# Designing a minibinder for the molybdopterin synthase catalytic subunit

The target is a bacterial molybdopterin synthase catalytic subunit.

Target sequence: MNPLFKISTSPLEALDLRGSLADEKAGGYVSFEGWVRDCNEGHEVISLEYEVYAELAEKEGSRILSEVTGKFGVRGARCFHRVGHLNLGEMAVWVGVTAVHRDNAFLACRYIIDEVKKRVPIWKKEHYQSGDSGWVGSSPASTGDPDSQPSQ

Starting binder sequence: MSLEEKLAKVARKIARTEARHLKFIGKYGKLKAGPQTAANRAKKAKYLKKAHKTMDKLAKYDREQARLKQ

This is the structural model for those sequences.
């Protein structure tokens, strides 16, 4: 199955993402979903806007998925990132991986999301209850986000 | 130049170009977060153009690397 990285202007929830990776020869499926939350770094987030340069994002995303195939030997790998305006709770990003053995699927899924956040030029603008707003880059940004806390 | 030396050279070009690409994207992001004056918009456009050029170079080097590994 050919890897696919795609930027979507439509809600990811309307897509048959898992079904697109159906594979009778795969023993495991692993996915990651990133959702818009109502709180970030102590601020109440009321909406989000994602901006991307689709040509650059798709080229870099494709390079990441190519690396995954070589490093982990997975059977299928896909990543979709939503752009435009998102409401709270909407899915911003989905990663899906299929593999013969589950360990490879877990490793590949983790690699994909980490490298996408590091390398793919996607920026989000958060709008806060206070009326302030701010752009957040493609790098891991949060130091106060409880969900991003590293393992100790 | 040996095959091993050609492979090492293209790998260094890829790594250097990846580092420059991320730097240009980072500079673009900082300008995006700041005041949107005419001067800053021009700087943003410059770094975006540089990011496109580094991505084109990566595509070229990826093809060269693939050819050498055949």
């Amino acid at each position: 199955m050919n890897p696919l990285f795609k930027i979507s202007t439509s809600p990811l929830e309307a897509l048959d993402l898992r079904g697109s990776l159906a594979d009778e020869k795969a023993g495991g499926y692993v996915s990651f979903e990133g959702w818009v939350r109502d709180c970030n770094e102590g601020h109440e987030v009321i909406s989000l806007e994602y901006e991307v340069y689709a040509e650059l994002a798709e080229k870099e995303g494709s390079r990441i998925l190519s690396e995954v195939t070589g490093k982990f030997g997975v059977r299928g790998a896909r990543c979709f990132h939503r752009v435009g305006h998102l409401n709270l709770g909407e899915m911003a990003v989905w990663v899906g991986v299929t593999a013969v053995h589950r360990d490879n699927a877990f490793l590949a899924c983790r690699y994909i999301i980490d490298e996408v956040k590091k390398r793919v030029p996607i920026w989000k603008k958060e709008h806060y209850q206070s009326g302030d707003s701010g752009w957040v880059g493609s790098s891991p940004a949060s130091t106060g986000d409880p969900d991003s806390q590293p393992s100790q | 130049m040996s095959l091993e030396e050609k492979l090492a050279k293209v790998a260094r070009k890829i790594a250097r170009t990846e580092a420059r690409h991320l730097k240009f994207i980072g500079k673009y992001g900082k300008l995006k977060a700041g005041p949107q004056t005419a001067a800053n918009r021009a700087k943003k456009a410059k770094y975006l153009k540089k990011a496109h050029k580094t991505m084109d170079k990566l595509a070229k080097y990826d093809r060269e690397q693939a050819r050498l590994k055949q």

All structures and binding effects here are model predictions, not experimental findings.

## p.Ala51Val

Ala51, in the binder's second helix, just grazes the target's Leu56. Valine in its place is predicted to weaken binding greatly, and the starting design remains the incumbent, the best so far. The candidate cannot be placed reliably on the target. Valine's branched side chain may be too bulky here, and it suits a helix less well.

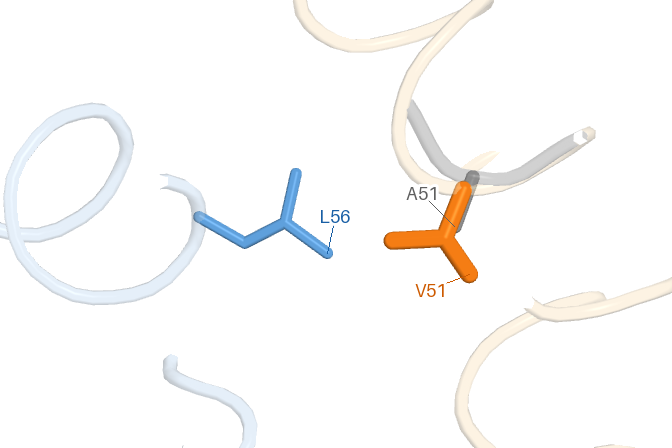
Binder mutation p.Ala51Val beside target Leu56, with the old side chain gray, the new one orange and target residues blue. Only one of the repeated predictions is pictured each time, with dashes for its possible hydrogen bonds; the text follows the consensus of the predictions, so the two can differ.

## p.Lys32Glu

Lys32, in the first helix, forms a salt bridge with the target's Glu51 and lies against its Trp123 and Trp135. Reversing the charge is predicted to weaken binding severely, so the mutation is dropped. No dependable binding arrangement emerges. Glutamate would probably repel Glu51 and offer the tryptophans less hydrocarbon.

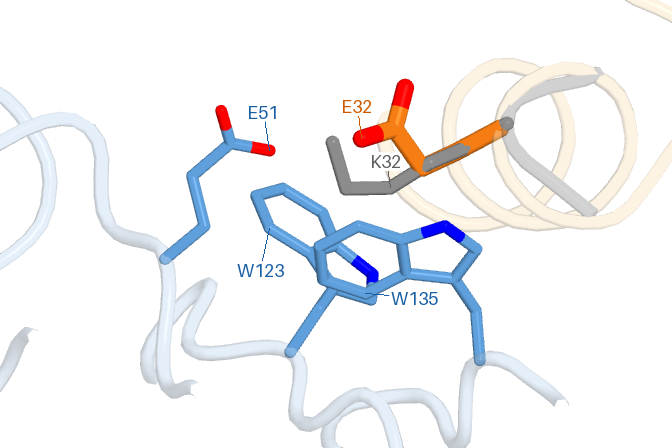
Mutation p.Lys32Glu with target Glu51, Trp123 and Trp135.

## p.Asp62Phe

The binder's Asp62, in the second helix, pairs with the target's Arg63. With phenylalanine here, predicted binding is far weaker, and the incumbent stands. The complex is too uncertain to read, but a bulky, uncharged ring cannot keep the salt bridge.

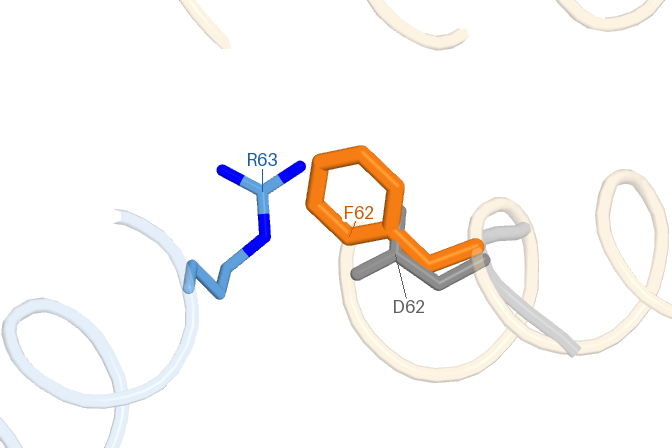
Mutation p.Asp62Phe next to target Arg63.

## p.Leu58Ala

One helical turn earlier, the binder's Leu58 rests against the same Arg63. Trimming it to alanine is predicted to weaken binding sharply and is not kept. The model finds no convincing placement. Arginine has a nonpolar stem beneath its charged tip, which leucine may cover better than alanine can.

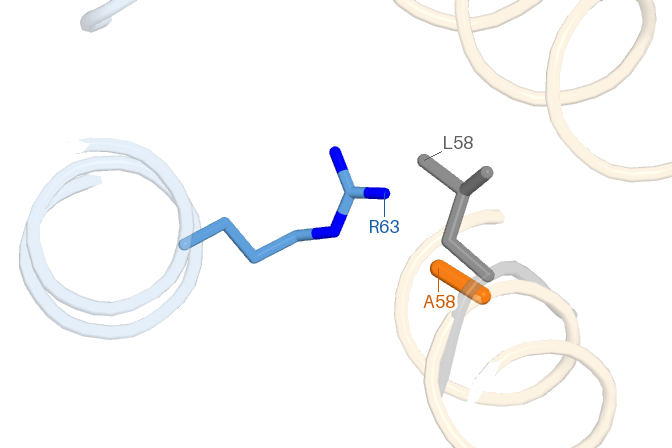
Mutation p.Leu58Ala with target Arg63.

## p.Asp56Asn

Asp56, in the binder's second helix, makes a salt bridge with the target's Lys59. Its neutral counterpart, asparagine, is predicted to strengthen binding, and this candidate becomes the incumbent. Asn56 only brushes Lys59, so the contacts do not explain the gain. One possibility is that less negative charge suits a target helix that also carries Glu55 and Glu60.

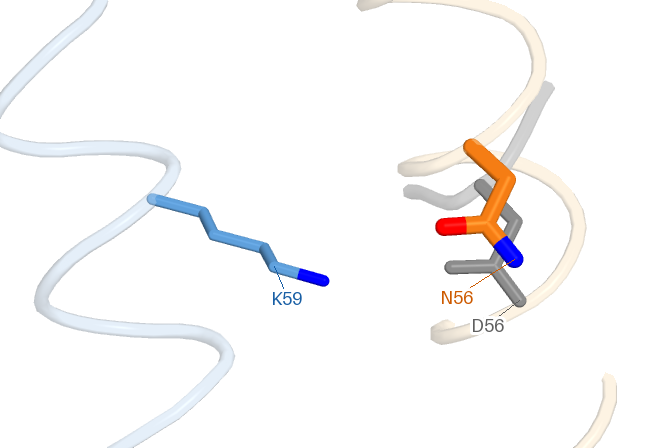
Mutation p.Asp56Asn beside target Lys59.

## p.His52Glu

In the incumbent's second helix, His52 hydrogen-bonds to the target's Tyr53 and nestles against both Tyr53 and Leu56. Glutamate is predicted to weaken binding, so histidine stays. Glu52 keeps these contacts, leaving the cause unclear. A negative charge near the target's Glu55 may be unwelcome.

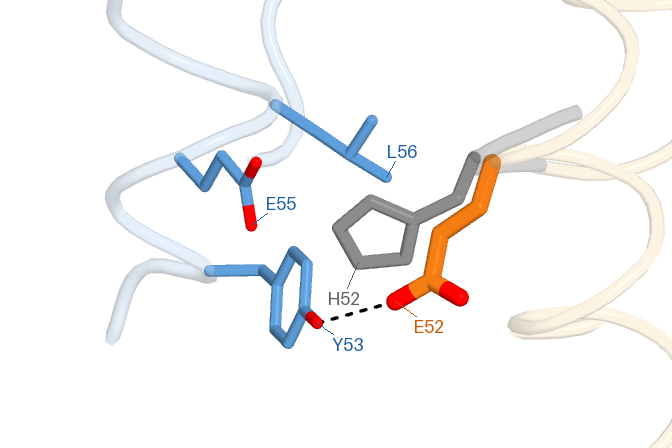
Mutation p.His52Glu among target Tyr53, Glu55 and Leu56.

## p.Asp62Glu

This mutation lengthens binder Asp62, the salt-bridge partner of the target's Arg63, while preserving its charge. A large weakening of binding is predicted, and the candidate is set aside. As with phenylalanine, no trustworthy complex results. Charge alone seems insufficient, and aspartate's short reach may matter too.

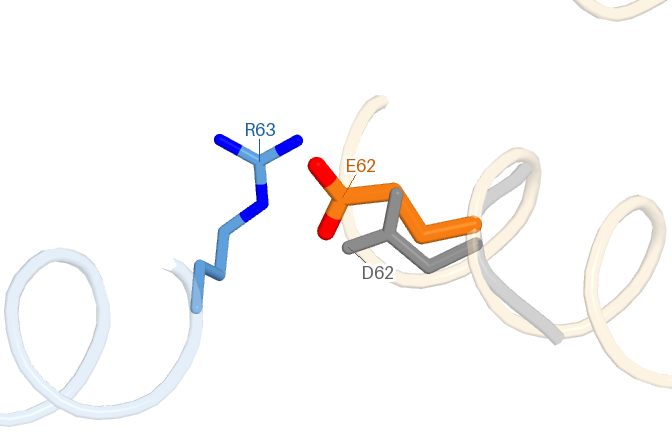
Mutation p.Asp62Glu near target Arg63.

## p.Ala59Leu

Ala59, in the binder's second helix, has no lasting contact with the target. Leucine here is predicted to strengthen binding and joins Asn56 in a new incumbent. Leu59 leans on the target's Lys59 and Arg63, and the binder's Met55 now reaches Arg63 as well. The gain likely comes from covering the nonpolar stems of these charged residues.

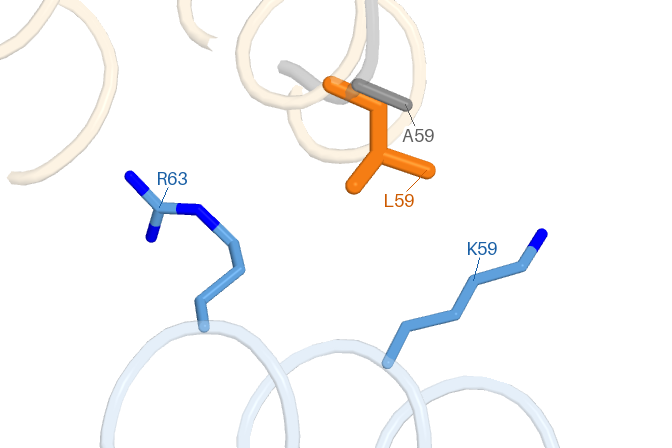
Mutation p.Ala59Leu with target Lys59 and Arg63.

## p.His21Phe

His21, in the binder's first helix, makes only glancing contact with the target's Leu56 and Glu60. Predicted binding weakens greatly with phenylalanine, and the incumbent is unchanged. The candidate's position on the target is uncertain. A larger ring with no polar atoms may fit poorly beside Glu60.

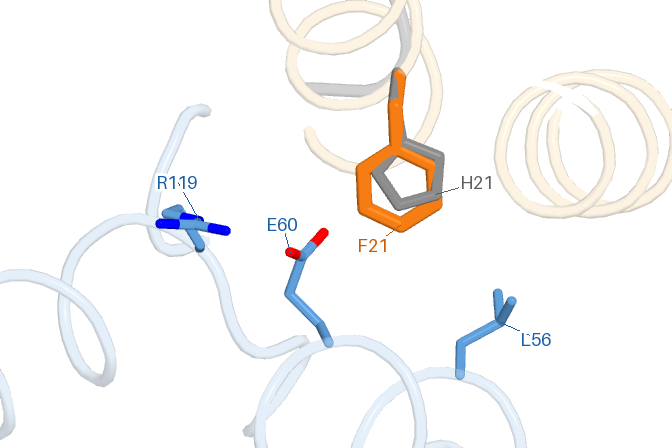
Mutation p.His21Phe near target Leu56, Glu60 and Arg119.

## p.Leu58Asp

Here aspartate replaces binder Leu58, which lies along the target's Arg63. The mutation is predicted to weaken binding heavily and is discarded. No reliable complex forms in the model. Although aspartate could attract arginine, the result suggests, as alanine's does, that nonpolar bulk matters more here.

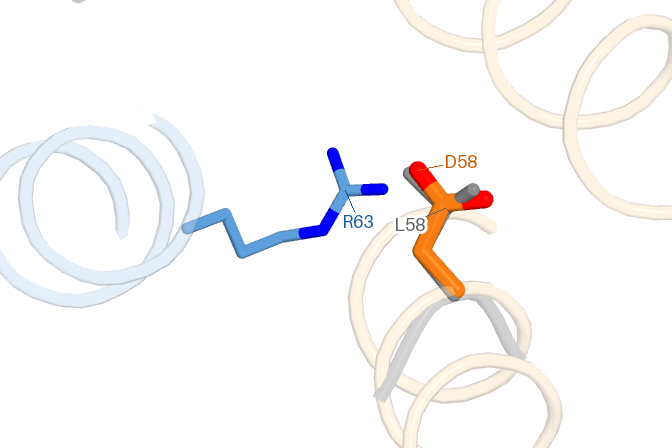
Mutation p.Leu58Asp beside target Arg63.

## p.Leu58Ser

Small, polar serine now takes the place of the binder leucine that touches the target's Arg63. Binding is predicted to be much weaker, so Leu58 stays. Ser58 scarcely reaches the arginine, which supports the idea that leucine's hydrocarbon surface is needed.

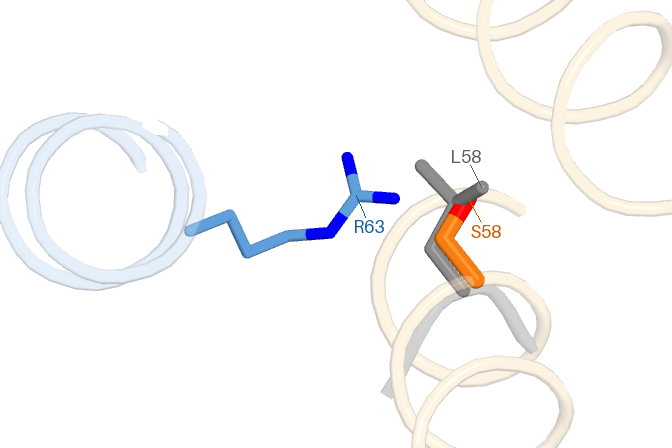
Mutation p.Leu58Ser with target Arg63.

## p.Leu22Glu

Leu22, in the binder's first helix, sits against the target's Arg119 and Ala141. For glutamate the prediction is a steep weakening of binding, and the incumbent holds. Glu22 finds no consistent partner, the binder shifts, and its Lys32 loses touch with the target's Trp135. Nonpolar contact at position 22 appears to help seat the whole helix.

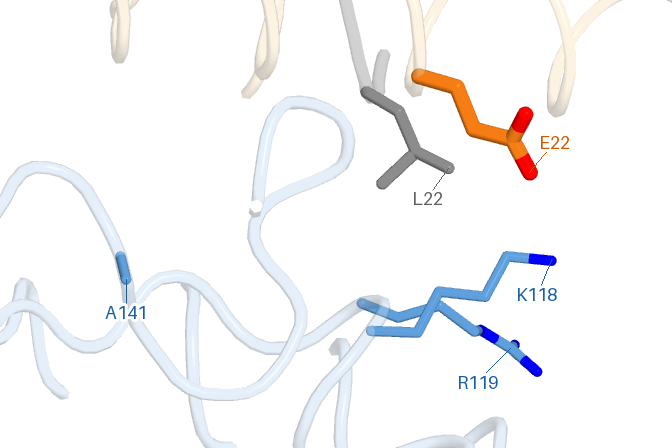
Mutation p.Leu22Glu near target Lys118, Arg119 and Ala141.

## p.Tyr28Phe

In the incumbent's first helix, Tyr28 rests on the target's Trp123. Removing its hydroxyl group is predicted to weaken binding, so phenylalanine is not adopted. Phe28 still meets Trp123, and the contacts give no clear explanation. The hydroxyl may contribute, since Tyr28 hydrogen-bonds to the target's Tyr53 in the starting design, though not in the incumbent.

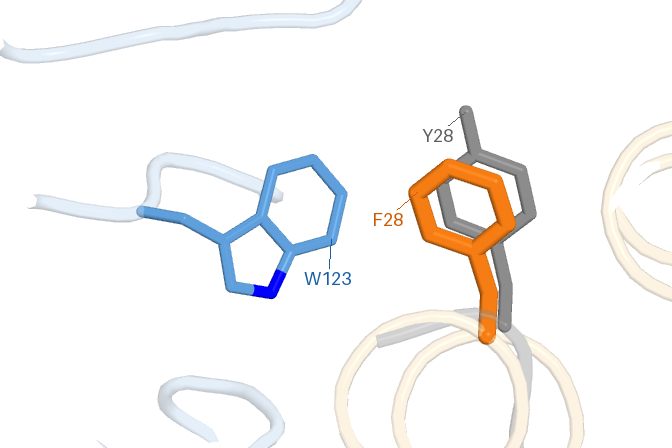
Mutation p.Tyr28Phe with target Trp123.

## p.Tyr28Pro

Proline replaces the same binder tyrosine, whose ring meets the target's Trp123. This is also predicted to weaken binding, and Tyr28 is retained. Pro28 touches the target's Tyr53 instead of Trp123. It lacks tyrosine's hydroxyl and aromatic ring, and may also strain the helix.

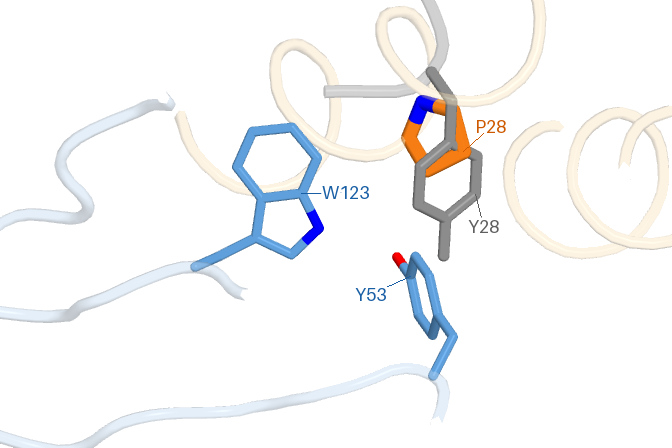
Mutation p.Tyr28Pro with target Tyr53 and Trp123.

## p.Glu18Gln

Glu18, in the binder's first helix, forms a salt bridge with the target's Arg63 but also lies near its like-charged Glu67. Glutamine is predicted to strengthen binding and enters the incumbent alongside Asn56 and Leu59. Gln18 hydrogen-bonds to the target's Glu60 and Arg63. An amide both donates and accepts hydrogen bonds, so it probably suits this mixed patch while avoiding repulsion from Glu67.

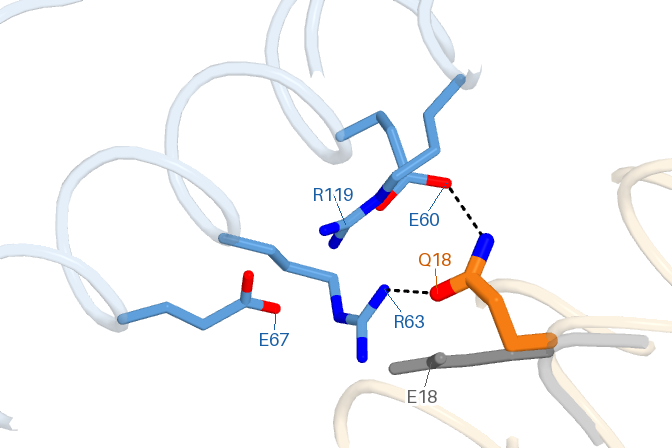
Mutation p.Glu18Gln among target Glu60, Arg63, Glu67 and Arg119.

## p.Leu22Met

Methionine is tried at binder Leu22, which in this incumbent contacts the target's Arg119. Predicted binding is essentially unchanged, and leucine is kept. Met22 touches Arg119 and extends to the target's Pro140 and Ala141, without evident benefit. Together with the glutamate result, this suggests a need for nonpolar character more than one exact shape.

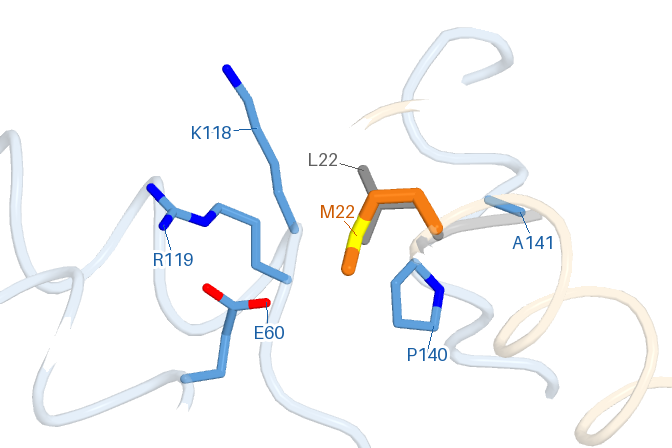
Mutation p.Leu22Met with target Arg119, Pro140 and Ala141.

## p.Leu58Lys

Lysine replaces binder Leu58, still seated against the target's Arg63. The change is predicted to weaken binding drastically, leaving the incumbent in place. The model cannot settle on a placement. Lysine may repel the arginine and, like alanine, aspartate and serine, lacks leucine's branched nonpolar tip.

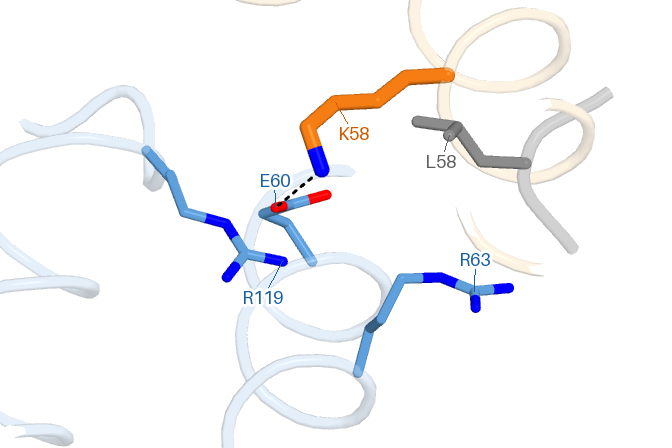
Mutation p.Leu58Lys near target Glu60, Arg63 and Arg119.

## The resulting design

The best design carries p.Glu18Gln+p.Asp56Asn+p.Ala59Leu. It is predicted to bind far more strongly than the starting design, and its interface is modelled with confidence.

Final binder sequence: MSLEEKLAKVARKIARTQARHLKFIGKYGKLKAGPQTAANRAKKAKYLKKAHKTMNKLLKYDREQARLKQ

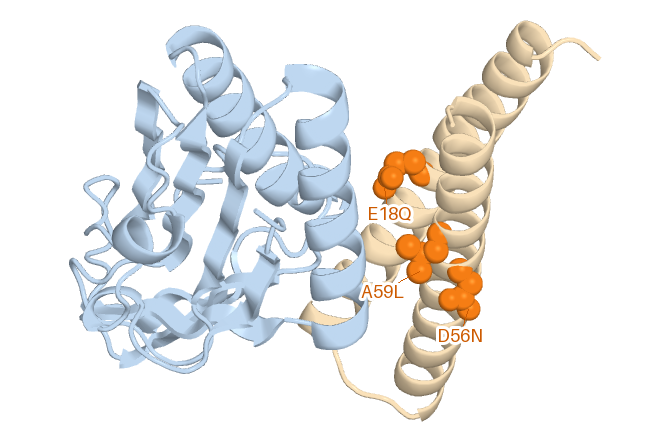
The whole final complex, with the target pale blue, the binder pale orange and side chains that differ from the start as orange spheres.

## What this target wants from a binder

Around the target helix bearing Lys59, Glu60 and Arg63, the predictions favor nonpolar cover from binder Met55, Leu58 and Leu59. Arg63 is the hub, touching these residues while its polar end engages Asp62 and Gln18. Aspartate is preferred at binder position 62, and neutral amides at 18 and 56.

Elsewhere, the predictions favor binder Lys32 against the target's Glu51, Trp123 and Trp135, Tyr28 against Trp123, His52 against Tyr53, and leucine or methionine at 22 against Arg119. Binder Ile25 and Leu48 contact the target's Pro121 and Tyr53, respectively, though neither they nor Met55 are tested by mutation.

The predictions argue against glutamate at binder positions 22, 32 and 52, small or charged residues at 58, and extra bulk at 21, 51 and 62. On this surface, a possible salt bridge does not guarantee stronger predicted binding, and neutral or nonpolar side chains often serve charged target residues better.